# Reading a minibinder interface on a carboxymuconolactone decarboxylase-like protein

The binder covers a largely helical surface of its target, a carboxymuconolactone decarboxylase-like domain-containing protein, where aromatic and aliphatic side chains lie among polar and charged ones. The 92-residue minibinder meets this surface with its first and third helices.

Target sequence: MESLKEISPDFARYLIEFPFGDIYARPGLDLRQREIATIAALTALGNARPQLEVHIAAGLNVGLSQQEIIEIVMQMAVYAGFPAAINGLNAAKTVFDRHPTS

Starting binder: HESEEELEYLIAFVSVMFDLLQVVLEMRDRFRALRADNGGDSDEDEEELEEELEEEFYKVLDKYDEIFSERQRRFLIRLFLRIFRKMLRRLQ

Predicted complex (target, then binder):
Amino acid sequence: MESLKEISPDFARYLIEFPFGDIYARPGLDLRQREIATIAALTALGNARPQLEVHIAAGLNVGLSQQEIIEIVMQMAVYAGFPAAINGLNAAKTVFDRHPTS
Amino acid sequence: HESEEELEYLIAFVSVMFDLLQVVLEMRDRFRALRADNGGDSDEDEEELEEELEEEFYKVLDKYDEIFSERQRRFLIRLFLRIFRKMLRRLQ
Repeated sequence: MESLKEISPDFARYLIEFPFGDIYARPGLDLRQREIATIAALTALGNARPQLEVHIAAGLNVGLSQQEIIEIVMQMAVYAGFPAAINGLNAAKTVFDRHPTS
Repeated sequence: HESEEELEYLIAFVSVMFDLLQVVLEMRDRFRALRADNGGDSDEDEEELEEELEEEFYKVLDKYDEIFSERQRRFLIRLFLRIFRKMLRRLQ
């Protein structure tokens, strides 16, 4: 994010304000539920592994368990296929190994 | 710049964003509760809540002190104060 501020300060602000201030702040879903949806979407897209890892870590921060994250990713095998789900599980393992919490 | 180091920064950055937003949402809920009780002086209540909110923002940022510069900390505080004020105007 520091490097993005050098290229475009406005984009760095939009990257924070729109997701967190405008979308995630809406009633109807809490932050835990927001991250469930985000992890599912990024797993299914399969083309943004750094962002998937970031949001798996954020999921833990907002109260998702490691087991819940595994279930979210595994479910994407049904809709996005096993390669996407395997890649998502590998991304989750990378995050879990860095933050070994119970 | 190494990709692993950049990833660790991004994880910390996003974690801070969620922590700051959580503080904002909790303060919003307090503001709504205060207005529902007796319709007290909302201008003075809002200013007091913003002062408390700013203190809570610093507590969040202190957990990640080595990651953000003073300029970045001020930027984030101003941005989340703006988010809070925008959120309150939607309640009215």

Every structure here is computed rather than measured, as is every gain, loss or tie. Each variant is built on the baseline, the best design so far. Residues belong to the binder unless identified as the target's.

## Variant 1

What happens to the starting design with D19E in helix 1 and I83Y in helix 3?

Result: A large predicted loss. In the baseline, Asp19 hydrogen-bonds to target Asn61 and Ile83 rests against target Gly21. A tyrosine may be too bulky so near the target's backbone, but the variant cannot be placed reliably, so the cause stays uncertain.

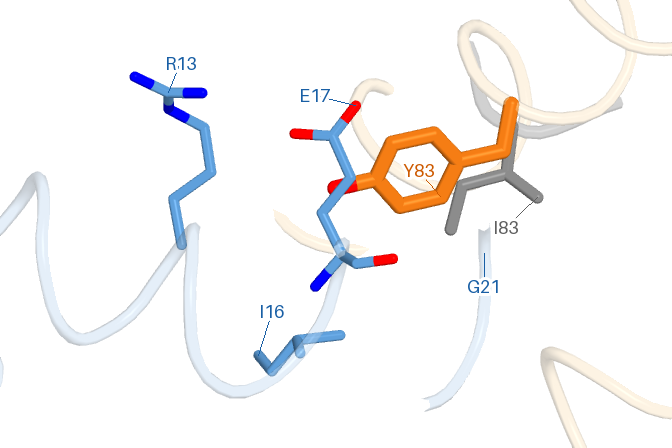
I83Y laid onto the starting pose near target Arg13, Ile16, Glu17 and Gly21, with the old side chain gray, the new one orange and target residues blue. These views use one predicted model apiece and draw its polar contacts as dashes; some don't hold up in repeat predictions, and the text doesn't count them.

## Variant 2

How do L7I and Y9L in helix 1 fare with L76Y in helix 3?

Result: The variant scores about level with the baseline. Ile7 keeps target Glu53 but loses target Pro50, and Leu9 gives up target Met1. Gln22 also leaves target Leu31. Tyr76 settles against target Ile16 and Glu8 pairs with target Arg98, which may offset those losses.

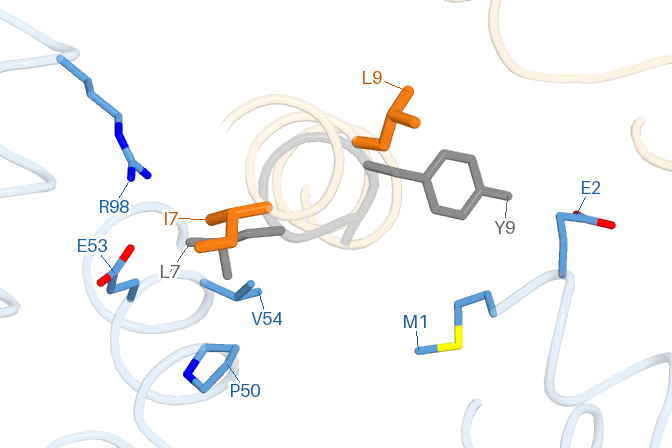
L7I and Y9L near target Met1, Pro50 and Glu53.

## Variant 3

What follows when F18Q and F75E replace two aromatic rings with polar groups?

Result: Essentially no predicted change. Phe18 sits among target Phe20, Tyr24, Leu31, Glu35, Ala58 and Val62. Gln18 keeps the last two and hydrogen-bonds to target Glu35, Asn61 and the Ala58 backbone, plausibly compensating for the ring. Position 75 loses target Arg13 and only grazes target Lys5.

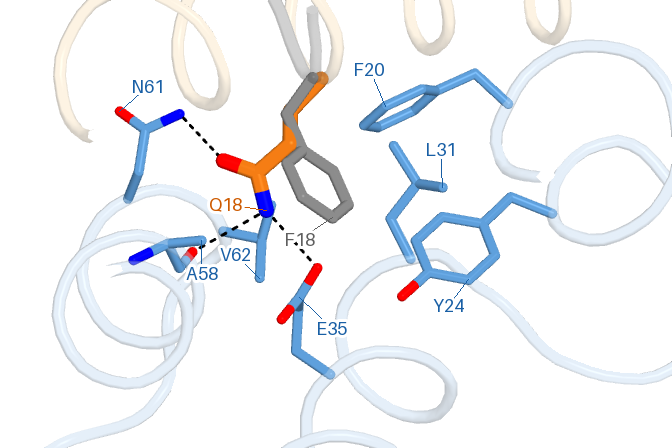
F18Q among target Phe20, Tyr24, Glu35, Ala58 and Asn61.

## Variant 4

Where do E6A, S15T and M87Y leave the design?

Result: It scores below the baseline. Thr15 gains a hydrogen bond to target Asn61, while position 6 has no lasting contact either way. Tyr87 loses methionine's faint touch on target Ala25, and Tyr9 leaves target Met1. These small shifts do not clearly explain the loss.

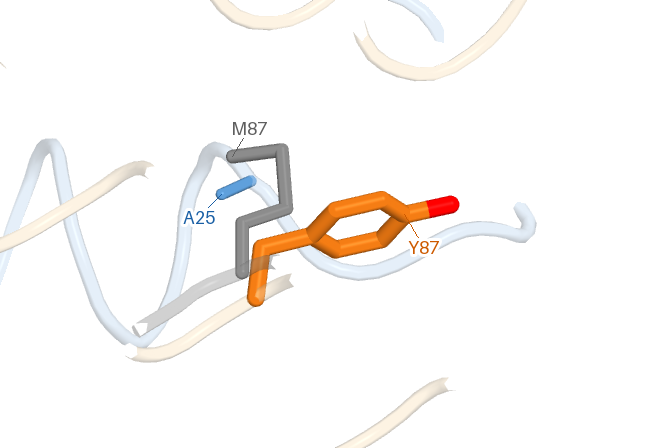
M87Y beside target Ala25.

## Variant 5

What is the effect of two methionines in helix 1, L7M and L21M?

Result: A predicted gain, and both mutations enter the baseline. Met7 keeps leucine's contacts with target Pro50 and Glu53. Met21 holds target Phe20 and Leu31 while trading target Tyr24 for Ala25. Elsewhere, Glu2, Phe75 and Phe80 gain target Pro50, Ile16 and Phe20 respectively, though some other contacts lapse. Flexible, unbranched side chains may let the helices settle better, but neither mutation is tested alone.

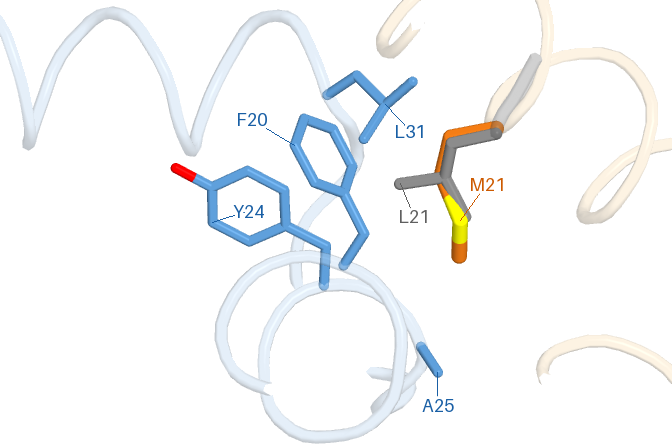
L21M with target Phe20, Tyr24, Ala25 and Leu31.

## Variant 6

What is the effect of two methionines in helix 3, F80M and R82M?

Result: This pair brings a predicted loss. Met80 lacks the ring's contact with target Phe20. Met82 removes a positive charge near target Arg13, but also the salt bridge to target Glu17. Met17 and Phe75 both leave target Ile16, so lost packing and charge pairing may outweigh any relief from repulsion.

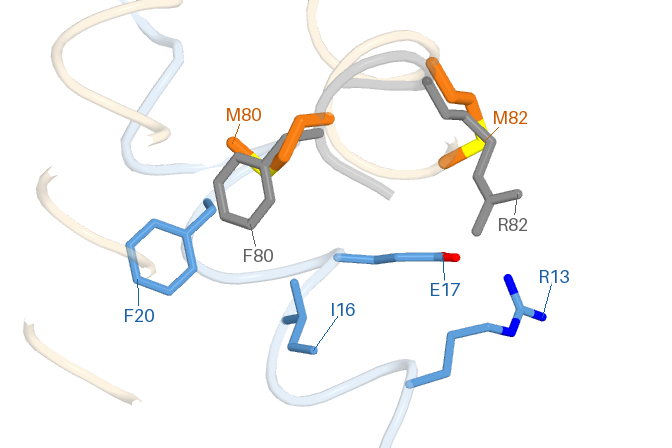
F80M and R82M near target Arg13, Ile16, Glu17 and Phe20.

## Variant 7

How does the combination L10M, V14Y and F75E compare?

Result: It roughly ties with the baseline. Tyr14 keeps valine's contact with target Val54 and also reaches target Phe20, while position 10 stays marginal. Position 75 loses target Ile16, Phe80 loses target Phe20 and Glu2 loses target Pro50, perhaps cancelling the added packing.

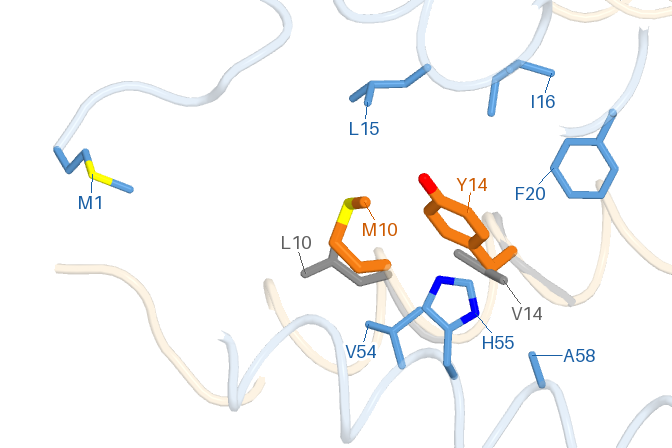
V14Y and L10M near target Met1, Phe20 and Val54.

## Variant 8

What do F18Q, M21Q and Q22K, close together on helix 1, do?

Result: The variant scores below the baseline. Gln18 makes the same hydrogen bonds as in variant 3. Gln21 bonds to the backbone of target Phe20 but loses target Ala25, and Lys22 retains little of glutamine's contact with target Leu31. This largely nonpolar patch may tolerate one polar replacement better than several.

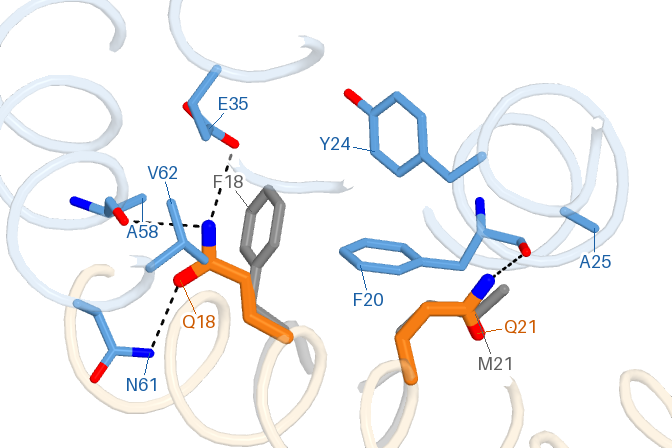
F18Q and M21Q among target Phe20, Ala25, Glu35 and Asn61.

## Variant 9

How does the design respond to E2P in the opening loop, S15L in helix 1 and F75E in helix 3?

Result: It scores above the baseline, and all three mutations are carried forward. Ser15 hardly reaches target Asn61, whereas Leu15 lies against both that residue and target Ala58. Pro2 keeps the loop on target Pro50. Glu75 exchanges packing on target Ile16 for a salt bridge to target Lys5.

Leucine's reach and preference for helices make it a plausible contributor, especially as F75E also appears in two ties. Still, the gain belongs to the set.

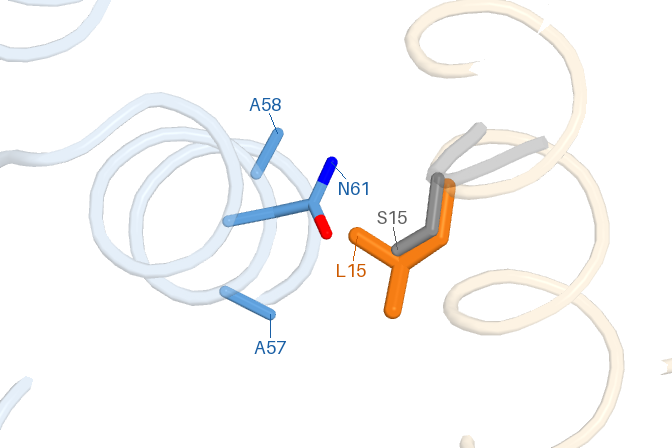
S15L beside target Ala57, Ala58 and Asn61.

## Variant 10

What comes of enlarging two helix 1 neighbors with M17F and F18Y?

Result: A predicted loss. Phe17 touches target Ile16 and Phe20, as methionine does. Tyr18 adds hydrogen bonds to target Tyr24 and Glu35 but loses target His55, and Phe13 leaves target Ile16. Crowding could be responsible, although the contacts alone do not settle it.

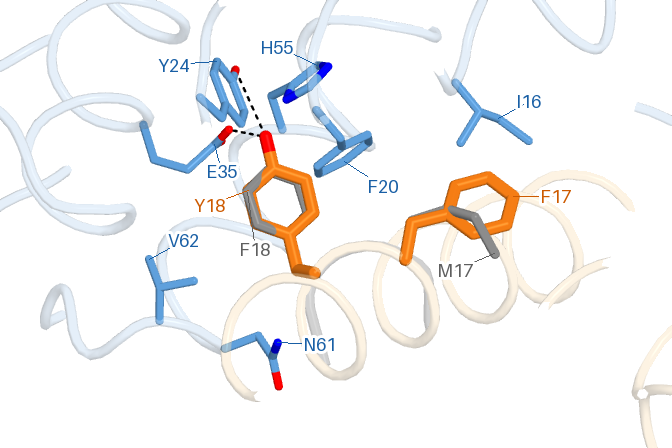
M17F and F18Y with target Ile16, Phe20, Tyr24, Glu35 and His55.

## Variant 11

How do E4I and M7I, early in helix 1, fare?

Result: Together they score below the baseline. Ile4 cannot form glutamate's salt bridge with target Arg98. Ile7 loses target Pro50 and only brushes target Glu53 and Arg98. Since Ile7 is tolerated in variant 2, the missing charge pair may matter, as may the loss of methionine's reach.

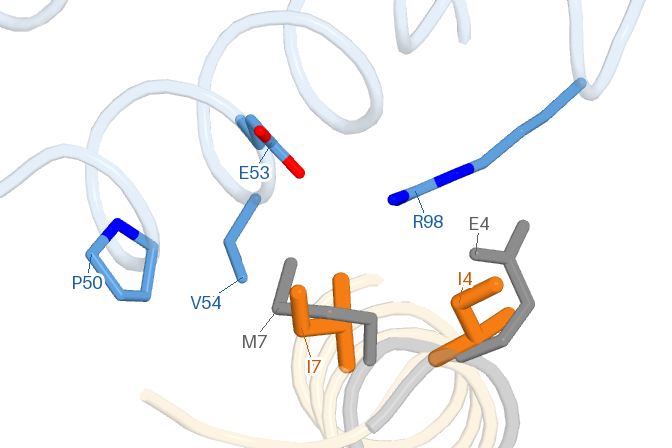
E4I and M7I near target Pro50, Glu53 and Arg98.

## Variant 12

What happens with E4W and M21V, one larger side chain and one smaller?

Result: The predicted loss is large. Trp4 leans on target Arg98 in place of the salt bridge. Val21 keeps target Phe20 and Leu31 but misses target Tyr24 and Ala25; short and branched, it probably fills this space poorly. A new hydrogen bond from Arg28 to the backbone of target Ala25 does not rescue the pair.

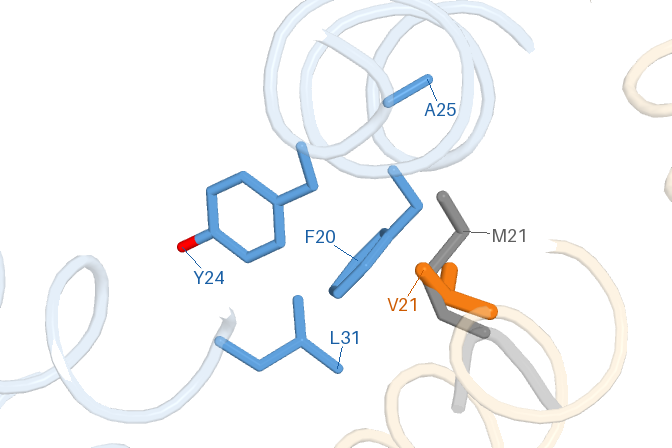
M21V with target Phe20, Tyr24, Ala25 and Leu31.

## Variant 13

Where do L10P in helix 1 and R82E in helix 3 place the design?

Result: It scores below the baseline. Glu82 cannot pair with target Glu17 as arginine does. Leu10 only skims target Val54, but proline lacks the backbone hydrogen a helix needs. A local distortion could explain why Pro2 and Met7 leave target Pro50 and Glu4 leaves target Arg98.

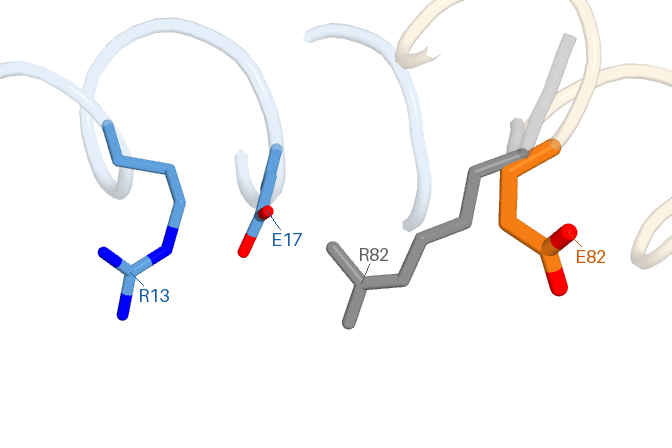
R82E near target Arg13 and Glu17.

## Variant 14

What do V14Y, Q22K and A33R do along helix 1?

Result: The prediction hardly moves. Tyr14 stays on target Val54, and position 33 remains off the interface. Lys22 shifts from target Leu31 to Asn61 and Val62, hydrogen-bonding to the asparagine. Phe18 and Met21 also lose target Leu31, which may balance the new bonds.

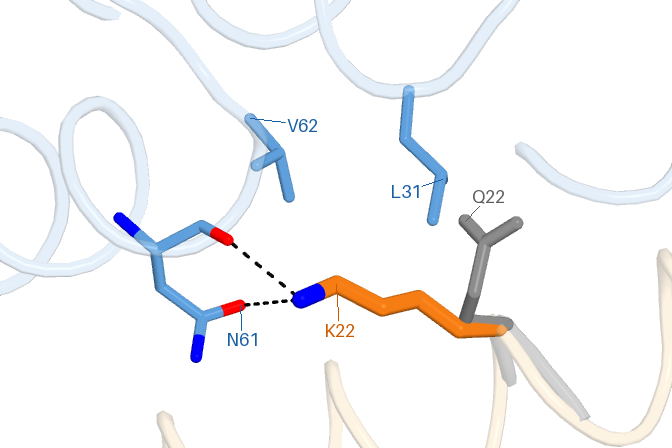
Q22K with target Leu31, Asn61 and Val62.

## Variant 15

How does helix 1 take E4Q, F13M and Q22R?

Result: The variant scores on a par with the baseline. Gln4 loses the salt bridge to target Arg98, and Met13 loses target Met1 and Ile16. Arg22 trades target Leu31 for hydrogen bonds to target Asn61, while Phe80 and Ile83 gain target Phe20. The contacts of positions 4 and 13 therefore seem replaceable.

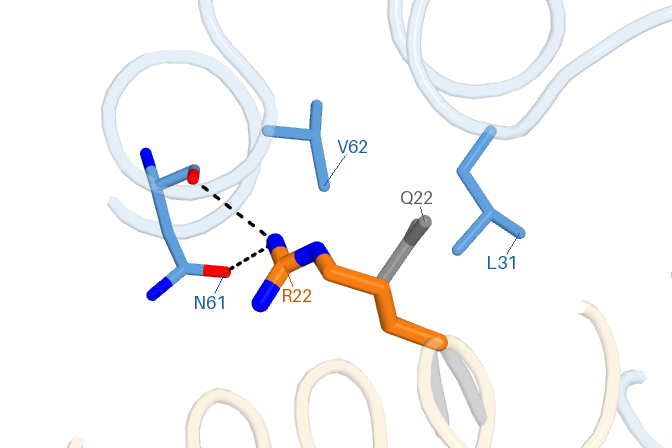
Q22R with target Leu31, Asn61 and Val62.

## Variant 16

What follows from V14P in helix 1 and L79K in helix 3?

Result: The design scores far below the baseline, with no dependable bound arrangement. Val14 ordinarily covers target Val54, and Leu79 lies on target Ile16 and Glu17. Proline may disrupt the helix and lysine may bring charge into a packed region, but their effects cannot be separated.

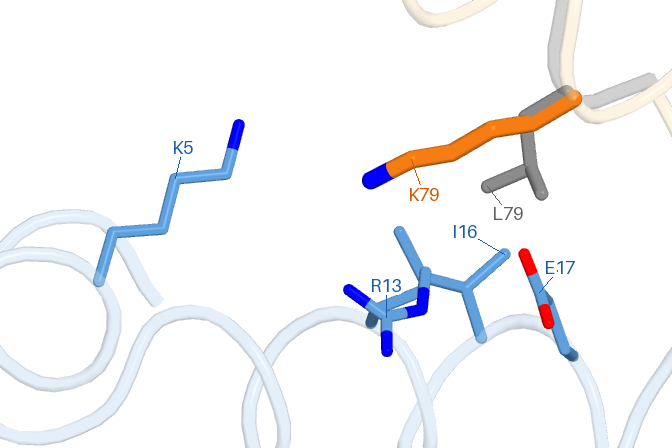
L79K near target Lys5, Arg13, Ile16 and Glu17.

## Variant 17

How do F18W and R82Q compare with the baseline?

Result: They bring a large predicted loss. Trp18 hydrogen-bonds to target Glu35 but loses target Phe20, His55, Ala58 and Val62, suggesting that the double ring cannot sit where phenylalanine does. Neutral Gln82 also gives up the salt bridge to target Glu17.

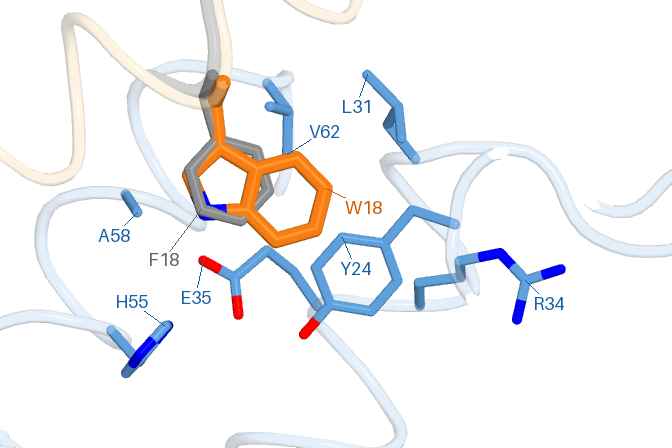
F18W among target Tyr24, Leu31, Glu35, His55, Ala58 and Val62.

## Variant 18

What is the outcome of F18N together with Q72R in helix 3?

Result: The variant scores far below the baseline. Asn18 hydrogen-bonds to target Glu35 but retains none of the ring's packing. One carbon shorter than glutamine, it apparently cannot span the pocket. Arg72 turns a hydrogen bond with target Glu2 into a salt bridge, but places positive charge near target Lys5.

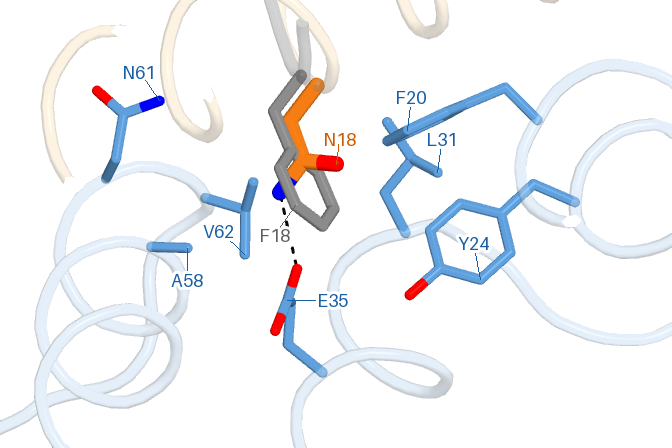
F18N among target Phe20, Tyr24, Glu35, Ala58 and Asn61.

## Variant 19

What happens with L10V, F18D and M21F in helix 1?

Result: A large predicted loss, and the binder's placement becomes uncertain. Leu10 is marginal in the baseline, but Phe18 and Met21 share target Phe20, Tyr24 and Leu31. Aspartate would remove the ring and put negative charge near target Glu35, while Phe21 might crowd the patch. Both explanations are inferences from the baseline's structure.

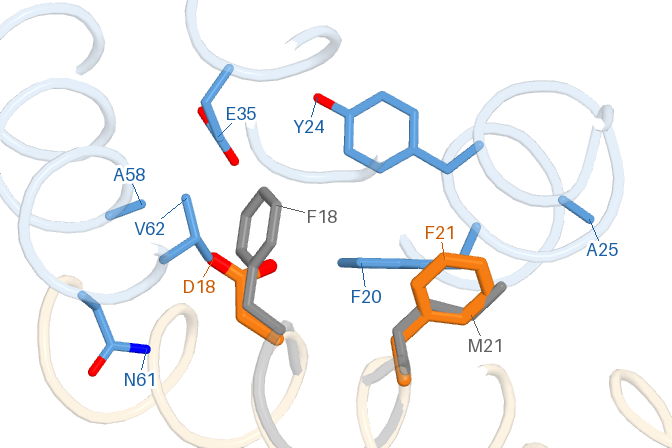
F18D and M21F near target Phe20, Tyr24, Ala25 and Glu35.

## The resulting design

The best design is variant 9, which carries E2P, L7M, S15L, L21M and F75E. It scores far above the start, and its interface is predicted with confidence.

Final binder: HPSEEEMEYLIAFVLVMFDLMQVVLEMRDRFRALRADNGGDSDEDEEELEEELEEEFYKVLDKYDEIFSERQRRELIRLFLRIFRKMLRRLQ

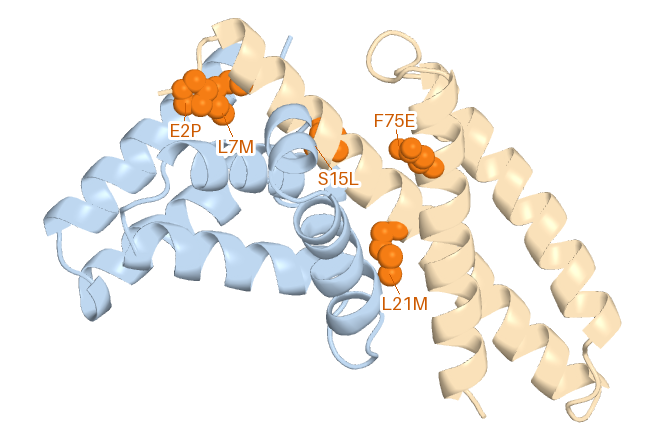
The final complex, with the target pale blue, the binder pale orange and side chains that differ from the start as orange spheres.

## What this target wants from a binder

The predictions favor a nonpolar face on helix 1, centered on Phe18 in the pocket lined by target Phe20, Tyr24, Leu31, Glu35, His55, Ala58 and Val62. Glutamine, which both packs and hydrogen-bonds there, is tolerated in one combination. Around this center, the favored sets place flexible methionines at 7 and 21 and leucine at 15, alongside Ile11, Val14 and Met17.

On helix 3, they favor Leu79 and Phe80 against target Ile16, flanked by complementary charges: Glu75 for target Lys5, Arg82 for target Glu17, and Lys86 and Arg90 for target Asp22. Every variant that replaces Arg82 scores lower, though each carries another mutation.

There appears to be room for tyrosine at 14 and a long basic side chain at 22. The predictions argue against proline within helix 1, larger rings or short polar groups at 18, valine or glutamine at 21, lysine at 79 and tyrosine at 83, with each warning resting on combined mutations. Across these variants, a new hydrogen bond is no assurance of a predicted gain, particularly when it costs packing.